Designing a minibinder against a Piscirickettsia TetR protein

How does a small protein hold on to a surface where hydrophobic side chains lie among charged ones? Covering a leucine or an aromatic ring is generally favorable, but taking water away from a glutamate or an arginine is costly unless a polar partner takes its place. That is the problem posed by this largely helical site on a TetR bacterial regulatory protein from Piscirickettsia.

The target sequence: MNLIRKNDKRLRLLESARELIHTQGFSKTTLADIAQHADVPLGNVYYYYKTKEMLALAVIERFSKNLKYHLQGLNDLDGPVLRLNALLLEVEEEVTVIAESGYFLNSLSLEFSREQGVLGQATRALFCQLLSWIEQQFVQLVSSEHAAECAQKYMSQLQGAALLTQALADTYVLEKQLCDLKRWIEGLTQ

The starting binder, 66 residues long: MEEHIKQVKEALENGMPISEVYSFYPLDDMTLAQIREIRKAVVAYLGRKLAERKPELFPNGNYPKN

Folding the sequences together gives this model.
């Protein structure tokens, strides 16, 4: 894979921070750890990010931007059932990473949802962005009255399946729970 | 541009998770047109995989391409 962008120190820091937050957690991660992982001298890191909190915010914001473009792309699929199933398929494709390190969205919630500052706000906005898109699909499948309930069920079951898959180190948990969720969604068209 | 699209398709077919595709192809440095083409490739991949698992969702065989 051509990674010509790896000469961009800022991008290397963002990718390293994302990976370390995902695999070892934010509280245990220092700017020095990120600098070493990114192969960027620590003194150069301060040119881009004054604190690890600023770097973590940049990670969350980049993830939110990428999610926005991805969800816009999923709207090109013909109908809400395809769109909701596509999201489940991409989560299933991450099953090995989820079993080892968790679903990244869950990691962000565990690290930052209790925060009152910008990291917590950015994390909540990210969750709201995804939940809103899911609800928009369910408006098309059920009444507007029930769409929010369905979206919360979908999101809860997805997040819970990923959490248990990681906690138990058991990929079958994800497979089973997402299979049940897909059947439920498809049944709503009947 | 076409090289990035080809690399994305190859990465997905080799089992790279979609979340990693976006990490290795930094959208920050791309034009909106480039981002749209990467997005199209990812969506086309998802459409094909869905059609393989649930062909009844595509009654006329019309799934996203490229």
């Amino acid at each position: 894979m051509n990674l010509i962008r790896k000469n961009d120190k800022r991008l290397r820091l963002l990718e390293s921070a994302r990976e370390l937050i995902h695999t070892q957690g934010f509280s245990k991660t220092t700017l020095a750890d990120i600098a070493q992982h990114a192969d960027v001298p620590l003194g150069n890191v301060y040119y881009y990010y004054k604190t690890k909190e600023m770097l973590a915010l940049a990670v969350i914001e980049r993830f939110s931007k990428n999610l926005k473009y991805h969800l816009q792309g999923l709207n090109d699929l013909d109908g809400p059932v395809l769109r909701l199933n596509a999201l489940l398929l991409e989560v299933e494709e991450e099953v090995t990473v989820i079993a080892e390190s968790g679903y990244f969205l869950n990691s962000l919630s565990l690290e930052f949802s209790r925060e009152q500052g910008v990291l917590g706000q950015a994390t909540r906005a990210l969750f709201c962005q995804l939940l809103s898109w899911i609800e928009q699909q369910f408006v098309q499948l059920v009444s507007s009255e029930h769409a929010a309930e369905c979206a919360q069920k979908y999101m809860s079951q997805l997040q819970g399946a990923a959490l248990l898959t990681q906690a138990l180190a058991d990929t079958y948990v994800l497979e089973k729970q997402l299979c049940d969720l897909k059947r439920w969604i498809e049944g709503l068209t009947q | 541009m076409e090289e990035h699209i080809k690399q994305v398709k190859e990465a997905l077919e080799n089992g790279m998770p979609i979340s990693e595709v976006y990490s290795f192809y930094p959208l920050d440095d791309m034009t909106l047109a480039q981002i749209r083409e990467i997005r199209k490739a990812v969506v086309a991949y998802l459409g094909r995989k869905l059609a393989e698992r649930k062909p009844e969702l595509f009654p006329n065989g019309n799934y996203p391409k490229n």

All structures and binding effects here are computed predictions, not experimental findings. Each trial alters the running best, initially the starting binder, and is compared with it. Residues belong to the binder unless identified as the target's.

1. Is binding lost with leucine in place of Lys49? Yes, predicted binding declines. Lys49, in the third helix, only grazes target Leu89 and Glu93, and the leucine variant cannot be placed reliably. Losing a positive charge near a glutamate may matter, but there are no dependable new contacts to explain the result. Lys49 stays.

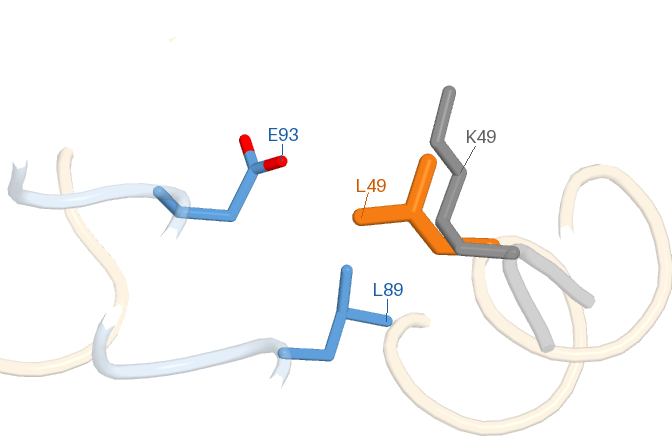
Leucine (orange) in place of Lys49 (gray), with target Leu89 and Glu93 (blue). Only one of the repeated predictions is pictured each time, with dashes for its possible hydrogen bonds; the text counts only contacts that most of the models share.

2. Does arginine in place of Asp28 reduce affinity for the target? Yes, it reduces the computed affinity. This loop aspartate forms salt bridges with target Arg62 and Lys65. Arginine gives them up and sits near the like charge of target Arg10. The charge reversal probably outweighs contacts gained by Ser23 and Leu27, and Asp28 is kept.

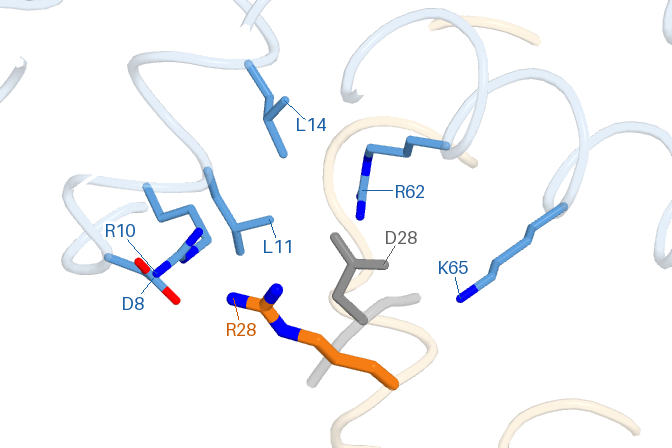
Arginine in place of Asp28, with target Asp8, Arg10, Arg62 and Lys65.

3. Were the binder to carry histidine in place of Gln7 and tyrosine in place of Phe58, how would it fare? It is predicted to fare worse than the running best. Position 7, in the first helix, only skims the target with either residue. In the final loop, Phe58 rests on target Leu82, whereas tyrosine hydrogen-bonds to target Asn85 and lies against target Glu186. Salt bridges from Asp28 to target Arg62 and from Lys54 to target Glu186 also disappear. The new contacts may be a poor trade, but neither replacement can be blamed alone, and both are dropped.

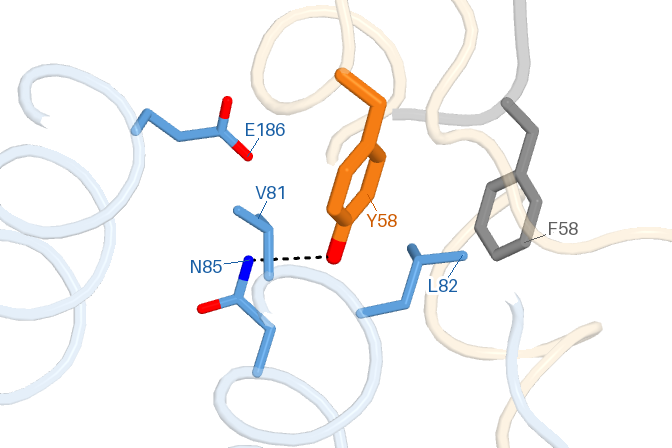
Tyrosine in place of Phe58, with the old binder overlaid on the new pose, beside target Val81, Leu82, Asn85 and Glu186.

4. Is lysine in place of Glu20 bad news for binding? No, it is good news: predicted binding rises. Neither side chain makes a lasting target contact from this spot in the second helix, so direct contacts do not explain the gain. A positive charge plausibly suits nearby target Glu15 and Glu19 better. Elsewhere, Ser23 gains a hydrogen bond to target Glu15, and Arg39 settles against target Tyr69. Lys20 is carried forward.

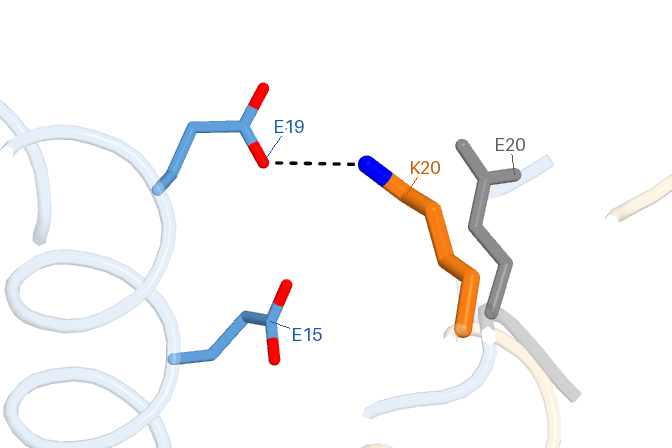
Lysine in place of Glu20, with target Glu15 and Glu19.

5. Do glutamine in place of Ser19 and tryptophan in place of Phe58 impair binding? Yes, modelled binding is impaired. In the second helix, glutamine loses the serine's hydrogen bond to target Glu94. Tryptophan finds no stable partner, both it and Leu57 are off target Leu82, and the Lys54 salt bridge is lost. Either larger side chain could be a poor fit, and neither is kept.

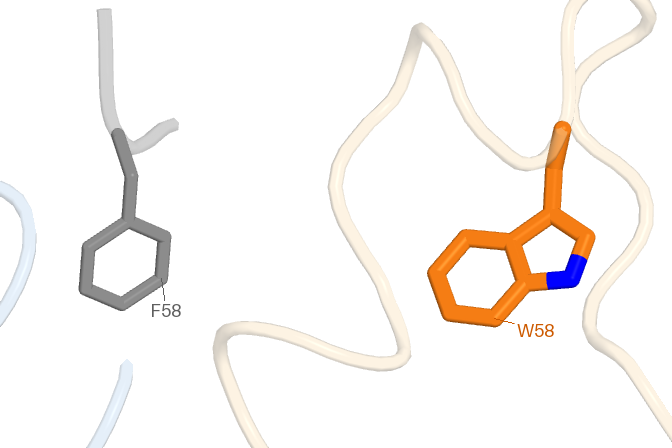
Tryptophan in place of Phe58, with the old binder overlaid on the new pose and no target residue near enough to draw.

6. Is binding lost with phenylalanine in place of Ser23? No, the prediction is a gain. From the second helix, serine hydrogen-bonds to target Glu15. Phenylalanine gives that up to nestle among target Leu14, Arg18, Val59, Arg62 and Phe63, while the backbone keeps its hydrogen bond to target Arg62 and adds one to target Asn66. The ring appears to fill a hydrophobic pocket, lined partly by the carbon stems of the arginines, that serine is too small to occupy. Phe23 joins the running best.

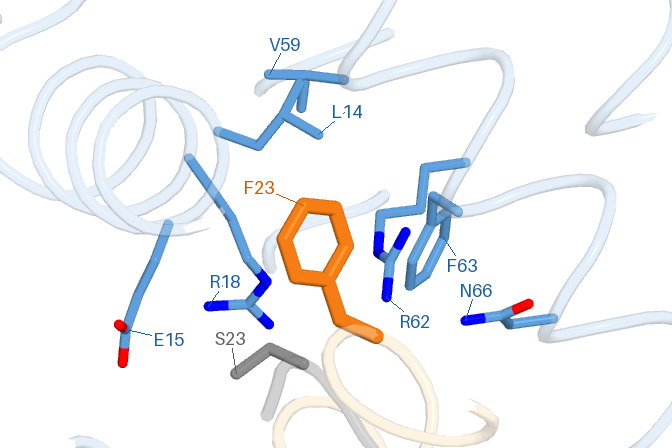
Phenylalanine in place of Ser23, with target Leu14, Glu15, Arg18, Val59, Arg62, Phe63 and Asn66.

7. Do tyrosine in place of Lys20 and leucine in place of Phe58 reduce affinity? Yes, predicted affinity falls steeply. In the running best, Lys20 now forms a salt bridge with target Glu19, which tyrosine merely brushes. Leu58 fails to keep the ring's contact with target Leu82, and Leu57 lets go of that residue too. Phe23 also loses target Leu14, and Lys54 its salt bridge. The cost cannot be divided between the replacements, and both are dropped.

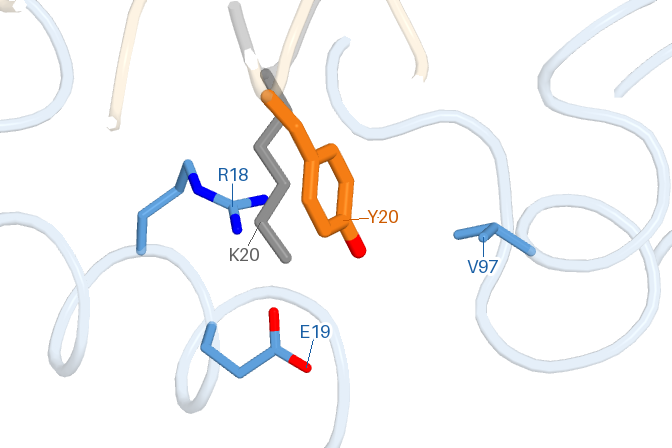
Tyrosine in place of Lys20, with target Arg18, Glu19 and Val97.

8. Were the binder to carry arginine in place of Lys49, how would it fare? It is expected to bind less well than the running best. Arginine turns a glancing contact with target Glu93 into a salt bridge, so the contacts do not explain the decline. Lys49 remains.

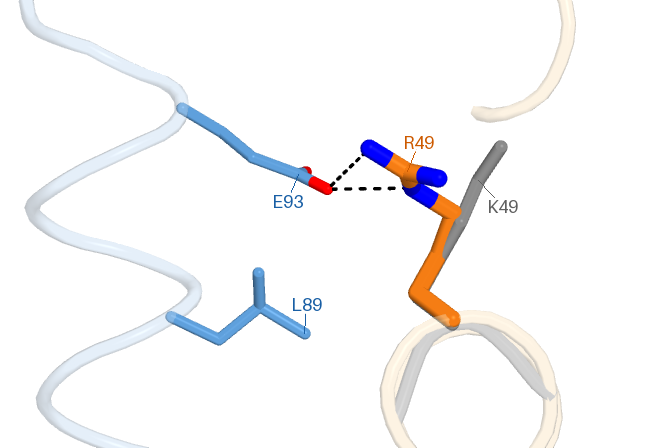
Arginine in place of Lys49, with target Leu89 and Glu93.

9. Is lysine in place of Arg53 bad news for binding? Yes, computed binding suffers. Both residues lean on target Leu89 from the third helix, but only arginine forms a salt bridge with target Glu92. Since the charge is unchanged, arginine's longer reach and broad guanidinium group are probably what count. Arg53 is retained.

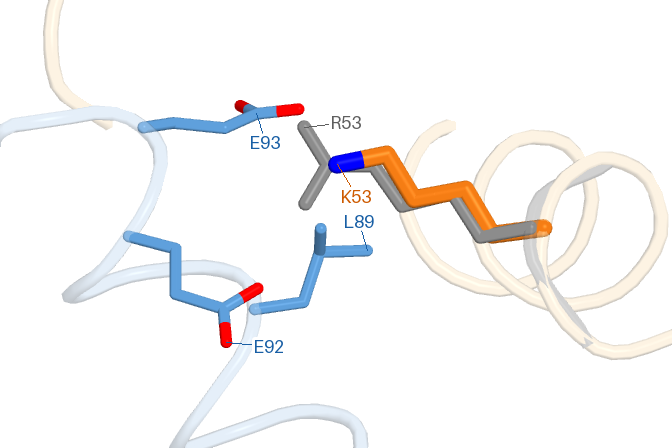
Lysine in place of Arg53, with target Leu89, Glu92 and Glu93.

10. Does arginine in place of Leu46 impair binding? Yes, predicted binding is severely impaired. Leu46, in the third helix, lies against target Leu89 and Glu90, and the arginine variant yields no trustworthy bound arrangement. A reasonable inference is that a long, charged side chain cannot fit this close-packed spot, even with glutamates nearby. Leu46 stays.

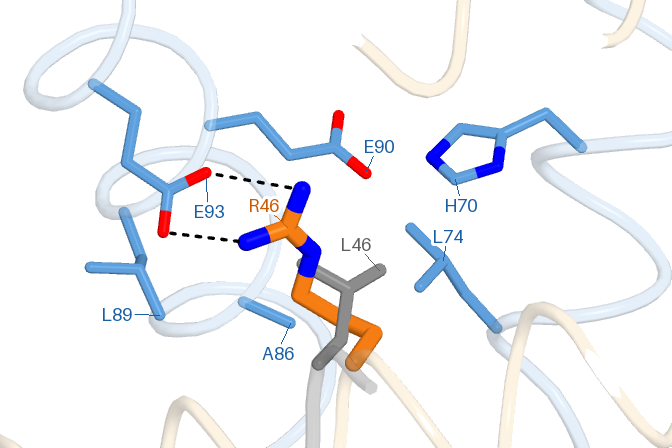
Arginine in place of Leu46, with target His70, Leu74, Ala86, Leu89, Glu90 and Glu93.

11. Is binding lost with phenylalanine in place of Leu27? Yes, modelled binding declines sharply. This loop leucine has only faint contact with target Ile4, Leu11 and Arg62. The ring presses on target Asn66, but Lys20 loses its salt bridge to target Glu19 and Phe23 loses touch with target Phe63. The added bulk may unseat the neighboring second helix. Leu27 is kept.

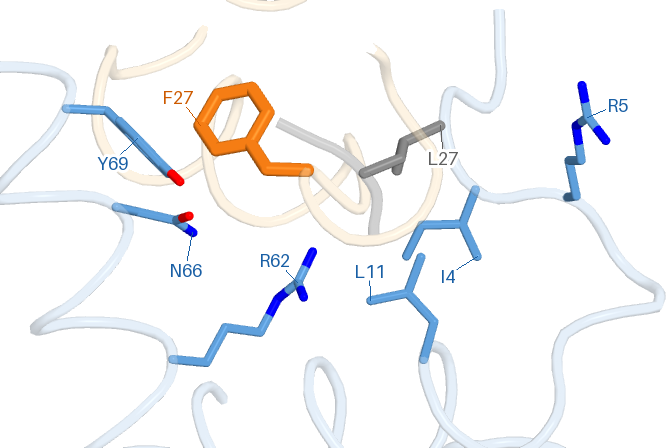
Phenylalanine in place of Leu27, with target Ile4, Leu11, Arg62, Asn66 and Tyr69.

12. Do glutamine in place of Arg39 and tyrosine in place of Lys54 reduce affinity? No, together they raise the predicted affinity. In the third helix, glutamine preserves the arginine's contacts with target Tyr69, Gln72 and Gly73 and adds a hydrogen bond to the backbone of that tyrosine. In the following loop, Tyr54 trades the salt bridge with target Glu186 for hydrogen bonds to target Glu92 and Lys182, also lying against the latter. Ile18 gains contact with target His70, and Arg36 pairs with target Asp76. The credit belongs to the replacements jointly, and both are carried forward.

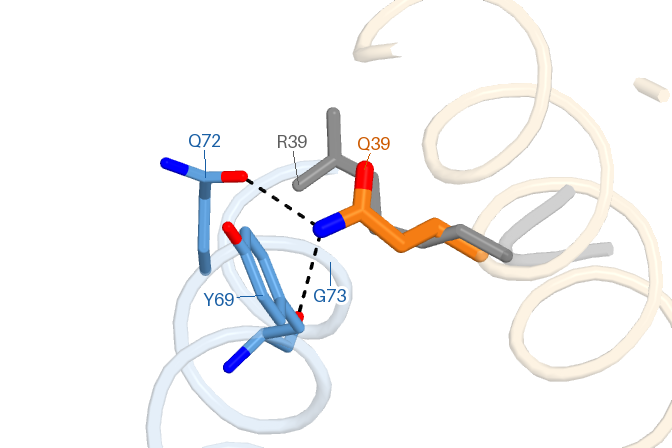
Glutamine in place of Arg39, with target Tyr69, Gln72 and Gly73.

13. Were the binder to carry aspartate in place of both Ser19 and Leu57, how would it fare? It is predicted to be on par with the running best. Position 19 exchanges hydrogen bonds to target Arg18 and Glu94 for a salt bridge with that arginine and contact with target Phe63. Position 57 leaves target Leu82 and Asn85 to pair with target Lys182, close to the like charge of target Glu186, while Tyr54 loses its hydrogen bonds. Gains and losses seem to cancel, and neither aspartate is adopted.

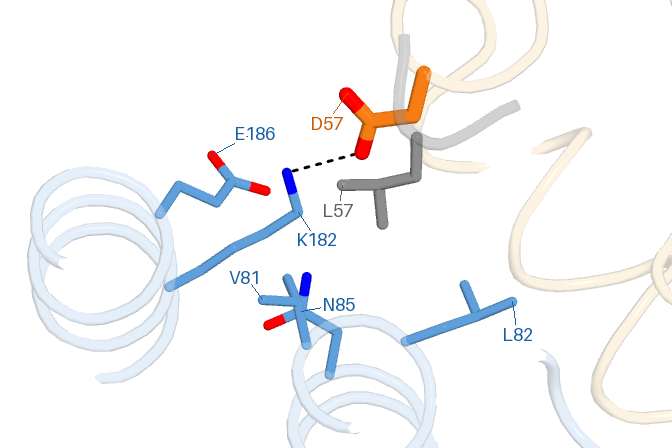
Aspartate in place of Leu57, with target Val81, Leu82, Asn85, Lys182 and Glu186.

14. With Gln39 and Tyr54 now present, is arginine in place of Lys49 bad news? No, this time the prediction is neutral. Arginine again bridges to target Glu93, which lysine hardly reaches, while Arg53 regains target Leu89 and Tyr54 loses its hydrogen bond to target Lys182. In neither background does the extra salt bridge bring a computed gain, and Lys49 stays.

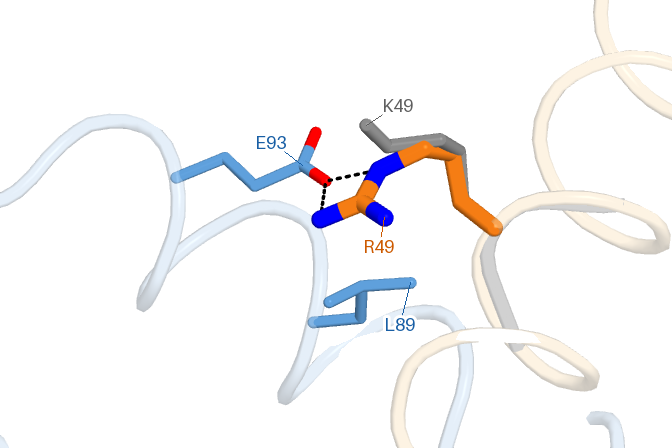
Arginine in place of Lys49, with target Leu89 and Glu93.

15. Does isoleucine in place of Phe24 impair binding? No, modelled binding is left intact. Phe24, in the second helix, touches target Leu3, Ile4 and Glu15, and isoleucine keeps only the glutamate. Lys20 meanwhile switches its salt bridge from target Glu19 to target Glu15. The ring's contacts near the target's amino terminus seem to add little, but with no gain from the change, Phe24 remains.

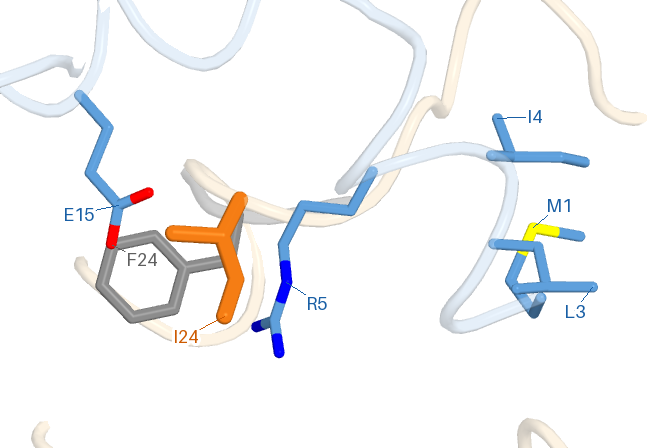
Isoleucine in place of Phe24, with target Met1, Leu3, Ile4, Arg5 and Glu15.

16. Is binding lost with aspartate in place of Leu57 on its own? No, predicted binding is preserved. As in trial 13, aspartate swaps contact with target Leu82 and Asn85 for a salt bridge to target Lys182, and Tyr54 loses its hydrogen bonds. Leu50 picks up target Leu82, which may compensate. The matching outcomes suggest that Asp19 makes little difference either. Leu57 is kept.

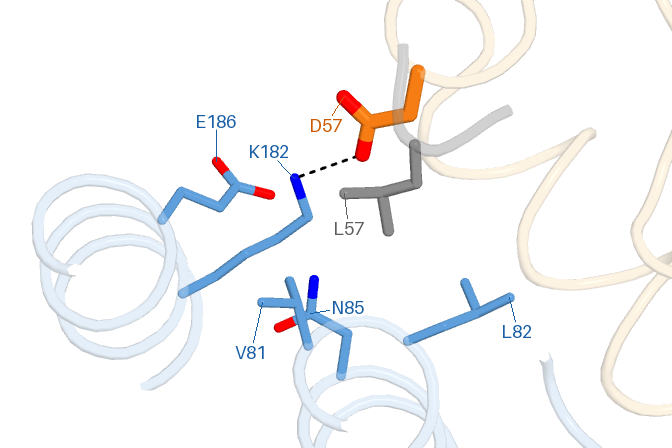
Aspartate in place of Leu57, with target Val81, Leu82, Asn85, Lys182 and Glu186.

17. Does valine in place of Pro26 reduce affinity? No, it raises the computed affinity. This loop proline only skims target Leu11 and Arg62. Valine lies against target Tyr69 and makes a backbone hydrogen bond to target Arg62, as Tyr25 loses its own. Tyr22 also gains contact with target Tyr69, although Asp28 loses its salt bridge to target Lys65. Removing proline's ring constraint may let the loop settle more comfortably. Val26 is carried forward.

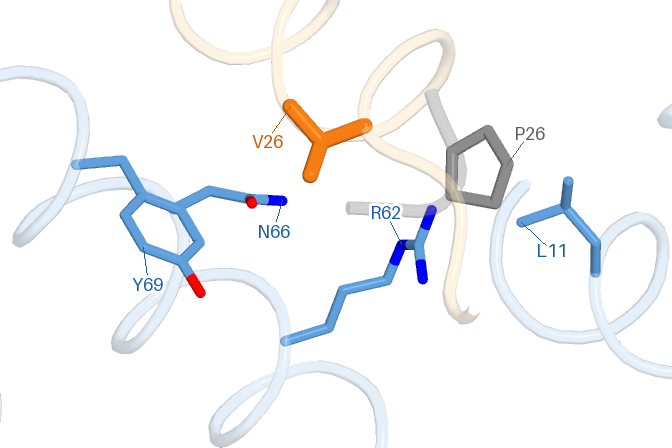
Valine in place of Pro26, with target Leu11, Arg62, Asn66 and Tyr69.

The best design overall combines Lys20, Phe23, Val26, Gln39 and Tyr54, and it is predicted to bind far better than the start, with a confidently modelled interface.

Its sequence: MEEHIKQVKEALENGMPISKVYFFYVLDDMTLAQIREIQKAVVAYLGRKLAERYPELFPNGNYPKN

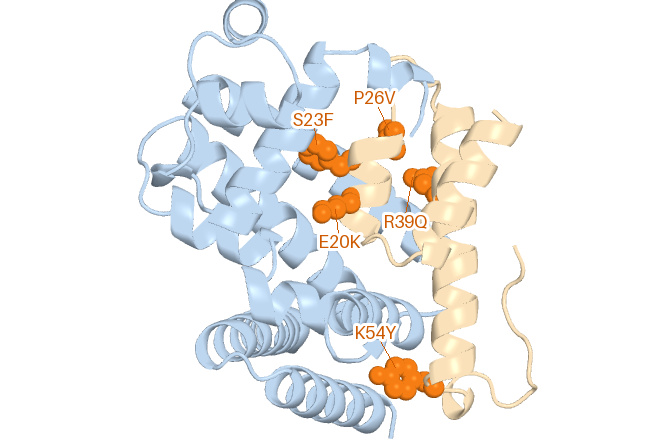
The whole final complex, with the target pale blue, the binder pale orange and the side chains that differ from the start as orange spheres.

So what does this target want from a binder? Along the second helix and the next loop, the predictions favor a hydrophobic ring at position 23, reaching target Leu14, Val59 and Phe63, and valine over proline at 26, against target Tyr69. They also favor charges matched to their surroundings: lysine at 20 near target Glu19, and aspartate at 28 beside target Arg10 and Arg62.

Along the third helix and the final loop, they favor leucine at 46 and arginine at 53, which reaches target Glu92. Glutamine at 39 and tyrosine at 54, both able to hydrogen-bond, are favored as a pair. Phenylalanine at 58, on target Leu82, looks worth keeping, although every alternative comes with a second replacement. Isoleucine at 24 and aspartate at 57, with or without aspartate at 19, are tolerated.

The predictions argue against arginine at 28 or 46, a bulky ring at 27, leucine at 49 and lysine at 53, and they give arginine no advantage at 49. Above all, they favor new contacts that leave the existing packing in place, since an extra salt bridge or a larger side chain does not by itself promise better predicted binding.